# Recognition of a thioredoxin by a minibinder

The starting design, a 91-residue minibinder, rested against thioredoxin 1 from Peptococcus through its first helix and its C-terminal loop.

Target sequence: MMNISEMDQALFDERIQNNKETCIIVFTKESCNVCRKLEPIVDKLAAEYTAENKPVQFYHMDVLQPDARKIFKSWKLVGVPQTVFIREGEYVDALPGALNEAILRKEIDALINPKESFVDRLKGLFK

Starting binder: MKEYTITLKLPDDNGELWEFTVYFTVDDNDEVDAEVKDNSEFAPKVSEERLKNLARFIEFKVQEAIAEGVDLDDFEEYLDKDDIVFESDDN

Predicted complex (target, then binder):
Amino acid sequence: MMNISEMDQALFDERIQNNKETCIIVFTKESCNVCRKLEPIVDKLAAEYTAENKPVQFYHMDVLQPDARKIFKSWKLVGVPQTVFIREGEYVDALPGALNEAILRKEIDALINPKESFVDRLKGLFK
Amino acid sequence: MKEYTITLKLPDDNGELWEFTVYFTVDDNDEVDAEVKDNSEFAPKVSEERLKNLARFIEFKVQEAIAEGVDLDDFEEYLDKDDIVFESDDN
Repeated sequence: MMNISEMDQALFDERIQNNKETCIIVFTKESCNVCRKLEPIVDKLAAEYTAENKPVQFYHMDVLQPDARKIFKSWKLVGVPQTVFIREGEYVDALPGALNEAILRKEIDALINPKESFVDRLKGLFK
Repeated sequence: MKEYTITLKLPDDNGELWEFTVYFTVDDNDEVDAEVKDNSEFAPKVSEERLKNLARFIEFKVQEAIAEGVDLDDFEEYLDKDDIVFESDDN
């Protein structure tokens, strides 16, 4: 992935825990065919959001690496691929599978602009 | 609405087999809902949050199978257990 940084434990500690970044972490493994469908979509969005100076960073972790596996387990995640959403250093949610571009845009935009009002939640219930 | 039940046996990182009952439904709009119950005889038990996350992963895999035209009676063979990252220690 050209526009996404690989994350090890040191970068995780710096960017997530210390700097309280808002970011996306994509967990994959090499043998995962569905991961190959997701990766180009996330890479495209990373390039777009970076070019537009959006306040979100994009990272990748290989679940076969010990650092990634330990973090993956700490969030109780099962199965790859996973797209993890972190807001100001805090785990928000994870979505499994090859998410399409529209879903990813919606979730990333919601991550950046996080305040759903009580009114907005009511609108979602009455769709 | 169609209903499906399968048994999923997963080895943990110690080689011990854990058993789950997977129940999923597919409605007329191909919307999938899954539930996973831990039926393992051996401790430790999988946390509720991990079971929820496994259920979400199964929903994704069922949706993928539908999109590829897989007969859901064959879903267990479709499911690549190697994509499931499962560990015995929930701590």

The helix ran across the target's K76–G79 and D93–A98 segments. The acidic loop paired its backbone with target V80 and formed salt bridges to target K29, R69 and K73. All structures and binding effects described here were computed, not measured. Each mutant was made from the running best binder and compared with it.

## F57M/V85P

In the binder's helix, F57 lay against target G79, while loop residue V85 touched target V63, F72 and V80. The mutant was predicted to bind more weakly and was dropped. It had no reliable pose, but proline may have distorted the loop near its backbone pairing.

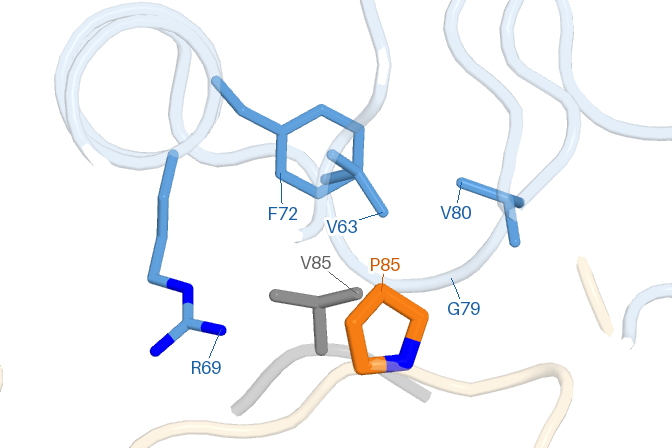
V85P beside target V63, F72 and V80, with the old side chain gray, the new one orange and the target blue. These views use one predicted model apiece and draw its polar contacts as dashes; the text counts only contacts that most of the models share.

## N53D/F57M/D83M

Binder N53 hydrogen-bonded to the backbone of target K76, F57 covered target G79, and D83 paired backbones with target V80. Changing all three was expected to reduce affinity sharply, so the starting design stayed. The geometry was uncertain, although aspartate could not have donated a hydrogen bond as asparagine can.

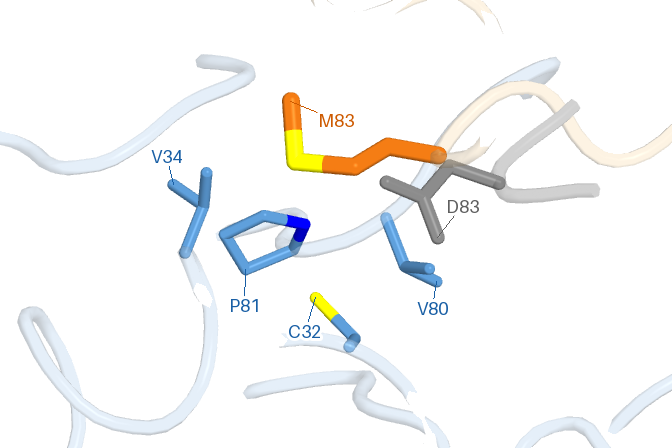
D83M near target C32, V34, V80 and P81.

## L54R/R56Y/D90Y

L54 packed against target V78, R56 bound target D93 and the A94 backbone, and the backbone of D90 bonded to target K76. These mutations were predicted to diminish binding greatly and were discarded. No clear placement emerged. Plausible costs included putting a charge against valine and removing the partner of D93.

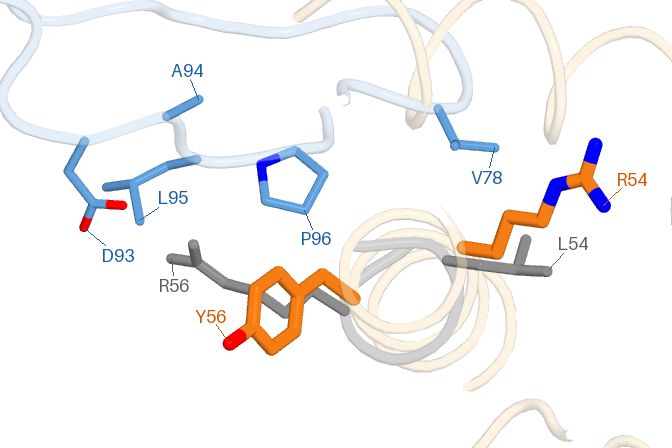
R56Y and L54R, laid onto the earlier design's pose, near target V78 and D93–P96.

## I84L/V85L

In the loop, I84 only grazed target V78 and G79, while V85 met target V63, F72 and V80. The double mutant was predicted to bind far more tightly and became the running best.

L84 packed on target V78 and paired backbones with G79, and L85 added target R69 to its predecessor's contacts. Binder R50 gained hydrogen bonds to the backbone of target K73 and L77, although binder D82 lost its salt bridge to target K29. Leucine, which branches farther from the backbone than isoleucine or valine, may have let the loop settle more closely.

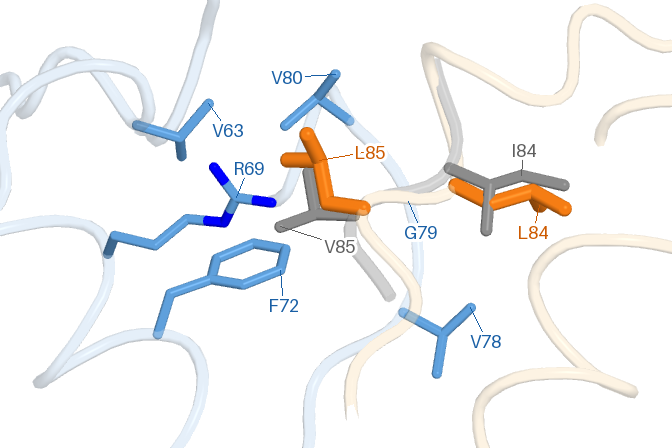
V85L and I84L among target V63, R69, F72 and V78–V80.

## E49D/R56K/L85T

E49 leaned on target K76, R56 engaged target D93 and A94, and L85 lay among target V63, R69, F72 and V80. A large drop in affinity was predicted, and the mutations were not kept. The model could not place this binder confidently; the smaller, more polar threonine perhaps served the hydrophobic patch poorly.

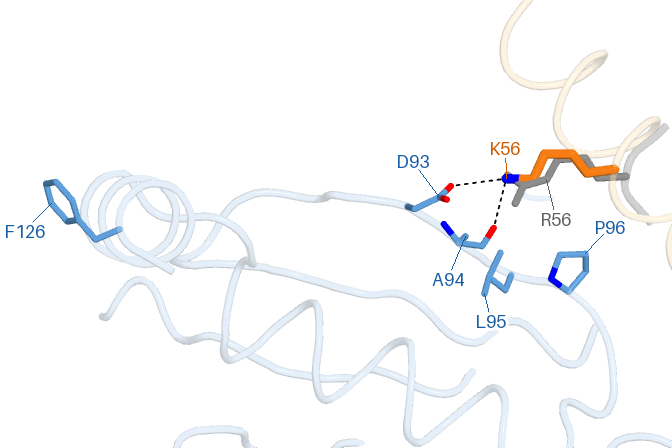
R56K beside target D93, A94, L95 and P96.

## D13F/F57A/F60Y

Loop residue D13 had no steady target contact. In the helix, F57 now covered target V78–V80, and F60 lay on target P96 and G97. The combination was predicted to boost binding and was carried forward.

F13 packed on target V63, R69 and F72, A57 on P96, and Y60 on P96 and L99. Binder E64 gained a hydrogen bond to the target A98 backbone, while L84 lost its pairing with target G79. The new ring at 13 probably buried more surface, and alanine may have let the helix reseat, but their shares could not be separated.

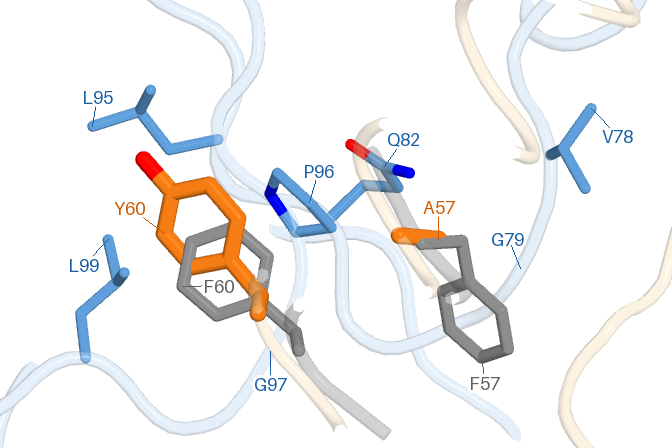
F60Y and F57A near target V78, G79, P96 and L99.

## D82G/E87R/D90Q

D82 brushed target K29, E87 touched target K73 and formed a salt bridge with R69, and D90 rested on target K76. Predicted to bind much more weakly, this mutant was set aside. Its pose was unresolved, but losing acids and adding arginine probably suited this basic surface badly.

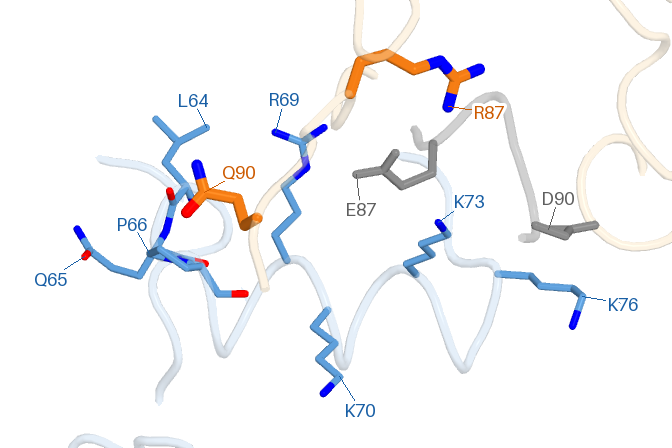
E87R and D90Q, laid onto the earlier design's pose, near target R69, K73 and K76.

## D83A/E87Q

D83 now formed a salt bridge with target K29, touched C32 and paired backbones with V80, while E87 bridged to target R69. Neutralizing both was expected to reduce affinity steeply, and the acids were retained. No dependable structure resulted, though neither replacement could have formed a salt bridge.

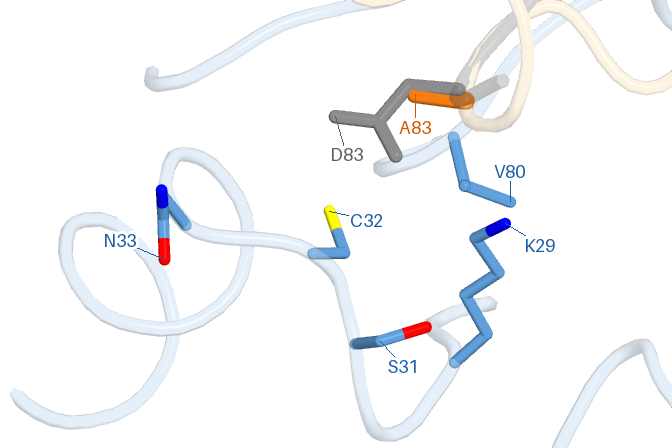
D83A near target K29, S31, C32 and V80.

## F13Y/R56Y

F13 packed on target V63, R69 and F72, and R56 contacted target D93, A94 and P96. The pair of tyrosines was predicted to diminish binding substantially and was not adopted.

Y13 held no steady contact, perhaps because its hydroxyl was hard to accommodate. Y56 lay on target L95 and P96 without the bonds to D93 and A94, so ring packing apparently did not make up for the losses.

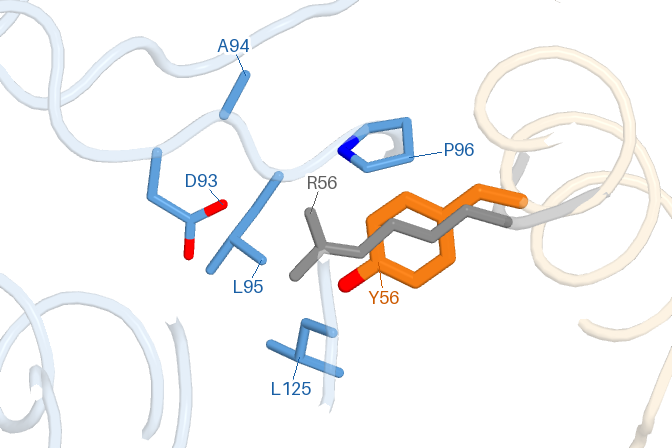
R56Y beside target D93, A94, L95 and P96.

## E64V/L84S

Helix residue E64 hydrogen-bonded to the target A98 backbone, and L84 now only skimmed target V78 and G79. Much weaker binding was predicted, leaving the running best unchanged. The binder's position was uncertain. Valine could not have kept the hydrogen bond, and serine may have left the loop less ordered.

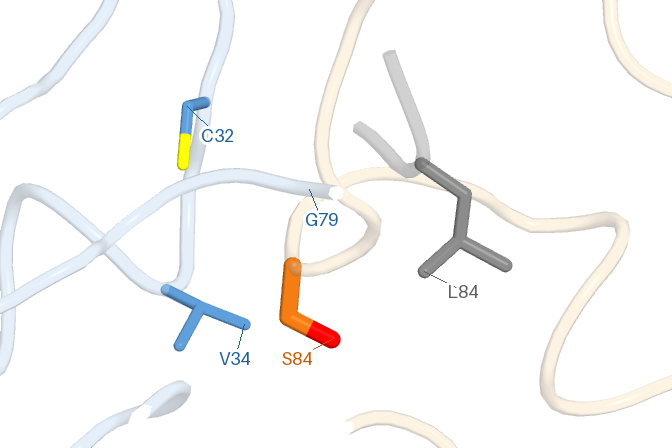
L84S, laid onto the earlier design's pose, near target C32, V34 and G79.

## R56K/E87D

R56 bound target D93 and A94 and packed on P96, while E87 engaged target R69 and K73. These charge-preserving mutations were expected to enhance affinity, and the mutant became the running best.

K56 and D87 kept the same partners and salt bridges, and binder N14 lost a hydrogen bond to target R69. The contacts did not explain the gain. They did suggest that lysine at 56 was not by itself the problem in E49D/R56K/L85T.

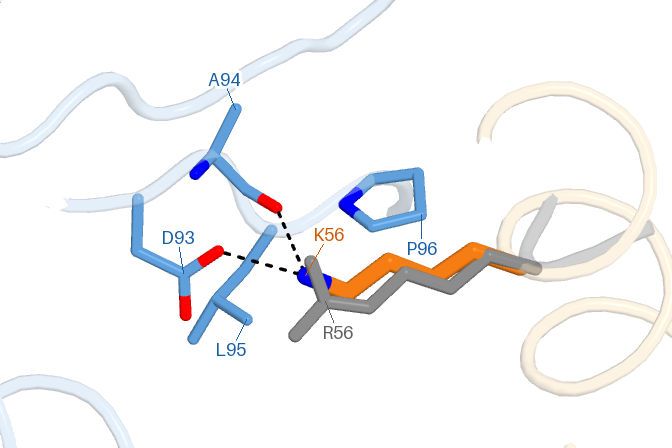
R56K alongside target D93, A94, L95 and P96.

## K56F/L85D

K56 formed the salt bridge to target D93, and L85 now packed on target K29 and V80 and paired backbones with G79. The mutant was predicted to bind far more weakly and went no further. It yielded no trustworthy pose, but probably both broke a charge pair and pressed an acid against valine.

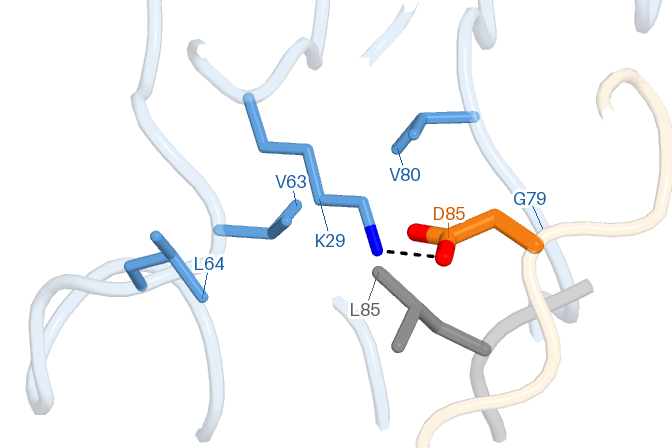
L85D near target K29, V63, G79 and V80.

## F13Y/E64R/E68R

F13 lay on target R69 and F72, E64 bonded to target A98, and E68 sat at the edge of target K37. Together the changes were predicted to diminish binding severely, so none was kept. Although the pose was unclear, arginine could have repelled K37, and tyrosine may again have fitted poorly.

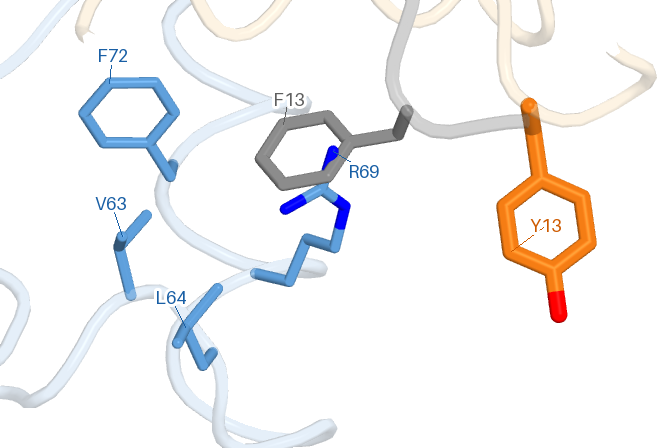
F13Y near target V63, L64, R69 and F72.

## F86N/D90Y

In the loop, F86 packed on target V78 and D90 formed a salt bridge with target K76. Affinity was expected to fall considerably, and the running best stood. No convincing arrangement was found; the loop presumably lost both hydrophobic cover and charge pairing.

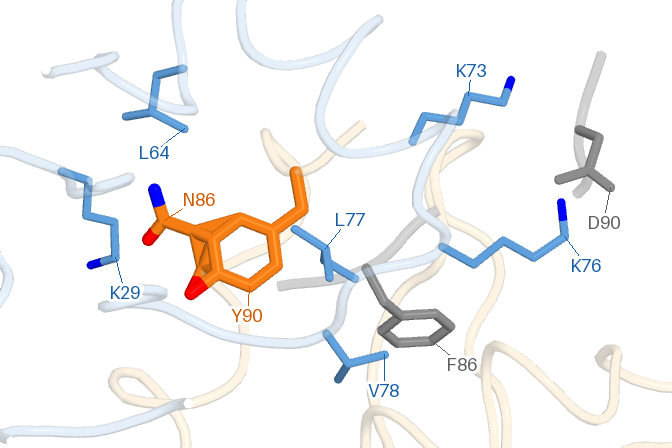
F86N and D90Y, laid onto the earlier design's pose, near target K73, K76 and V78.

## E35L/E49Q

E35, on a binder strand, made no lasting target contact, while E49 packed on target K76. Predicted binding was essentially unchanged, and the mutant was not taken forward. L35 stayed clear of the target and Q49 still touched K76, suggesting that this contact needed no charge.

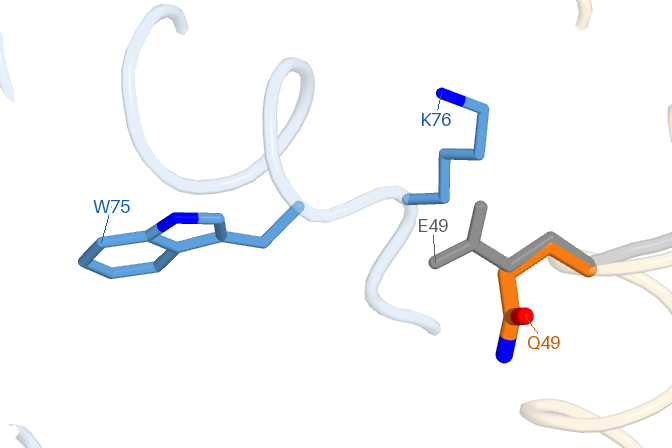
E49Q beside target W75 and K76.

## F13D/L54V

F13 rested on target R69 and F72, and L54 on target V78. This mutant was predicted to bind much more weakly and was dropped.

V54 still reached V78, but D13 found no steady partner. Binder R50 and L85 also lost their hydrogen bonds to the backbone of target K73 and G79, respectively. Losing the ring was a likely cost, although the shorter valine may have contributed.

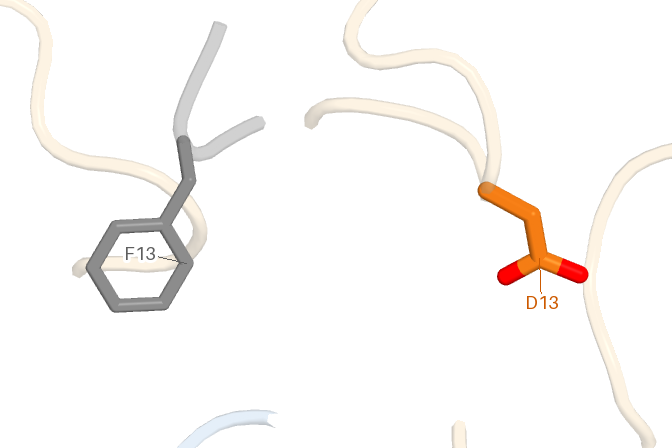
F13D, with the old binder laid onto the new pose and no target residue close enough to be drawn.

## What this thioredoxin asks of a binder

The best design carried D13F/R56K/F57A/F60Y/I84L/V85L/E87D. It had a confidently modelled interface and was predicted to bind far more tightly than the starting design.

Final binder: MKEYTITLKLPDFNGELWEFTVYFTVDDNDEVDAEVKDNSEFAPKVSEERLKNLAKAIEYKVQEAIAEGVDLDDFEEYLDKDDLLFDSDDN

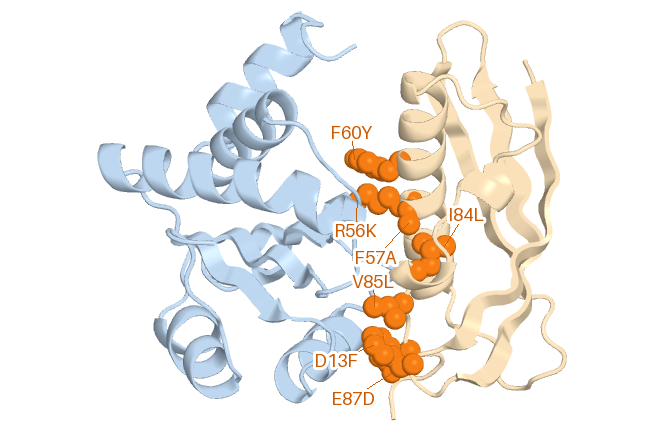
The final complex, with the target pale blue, the binder pale orange and side chains that differ from the start as orange spheres.

Because mutations always came in groups, individual preferences remained inferences. The predictions favored hydrophobic binder side chains over the target's nonpolar patches: F13 on F72, L54 and F86 on V78, L85 on V80, and Y60 on P96 and L99, with a small A57 nearby. Leucine was also favored at 84, within the loop segment that paired backbones with target G79 and V80.

Around this core, the predictions favored complementary charge: a basic residue at binder 56 for target D93, and acids at 83, 87, 89 and 90 for target K29, R69, K73 and K76. Binder R50, N53 and E64 supplied hydrogen bonds to the target backbone. They argued against aromatics at 56, tyrosine or aspartate at 13, polar residues or proline at 85, and stripping the loop of its negative charge.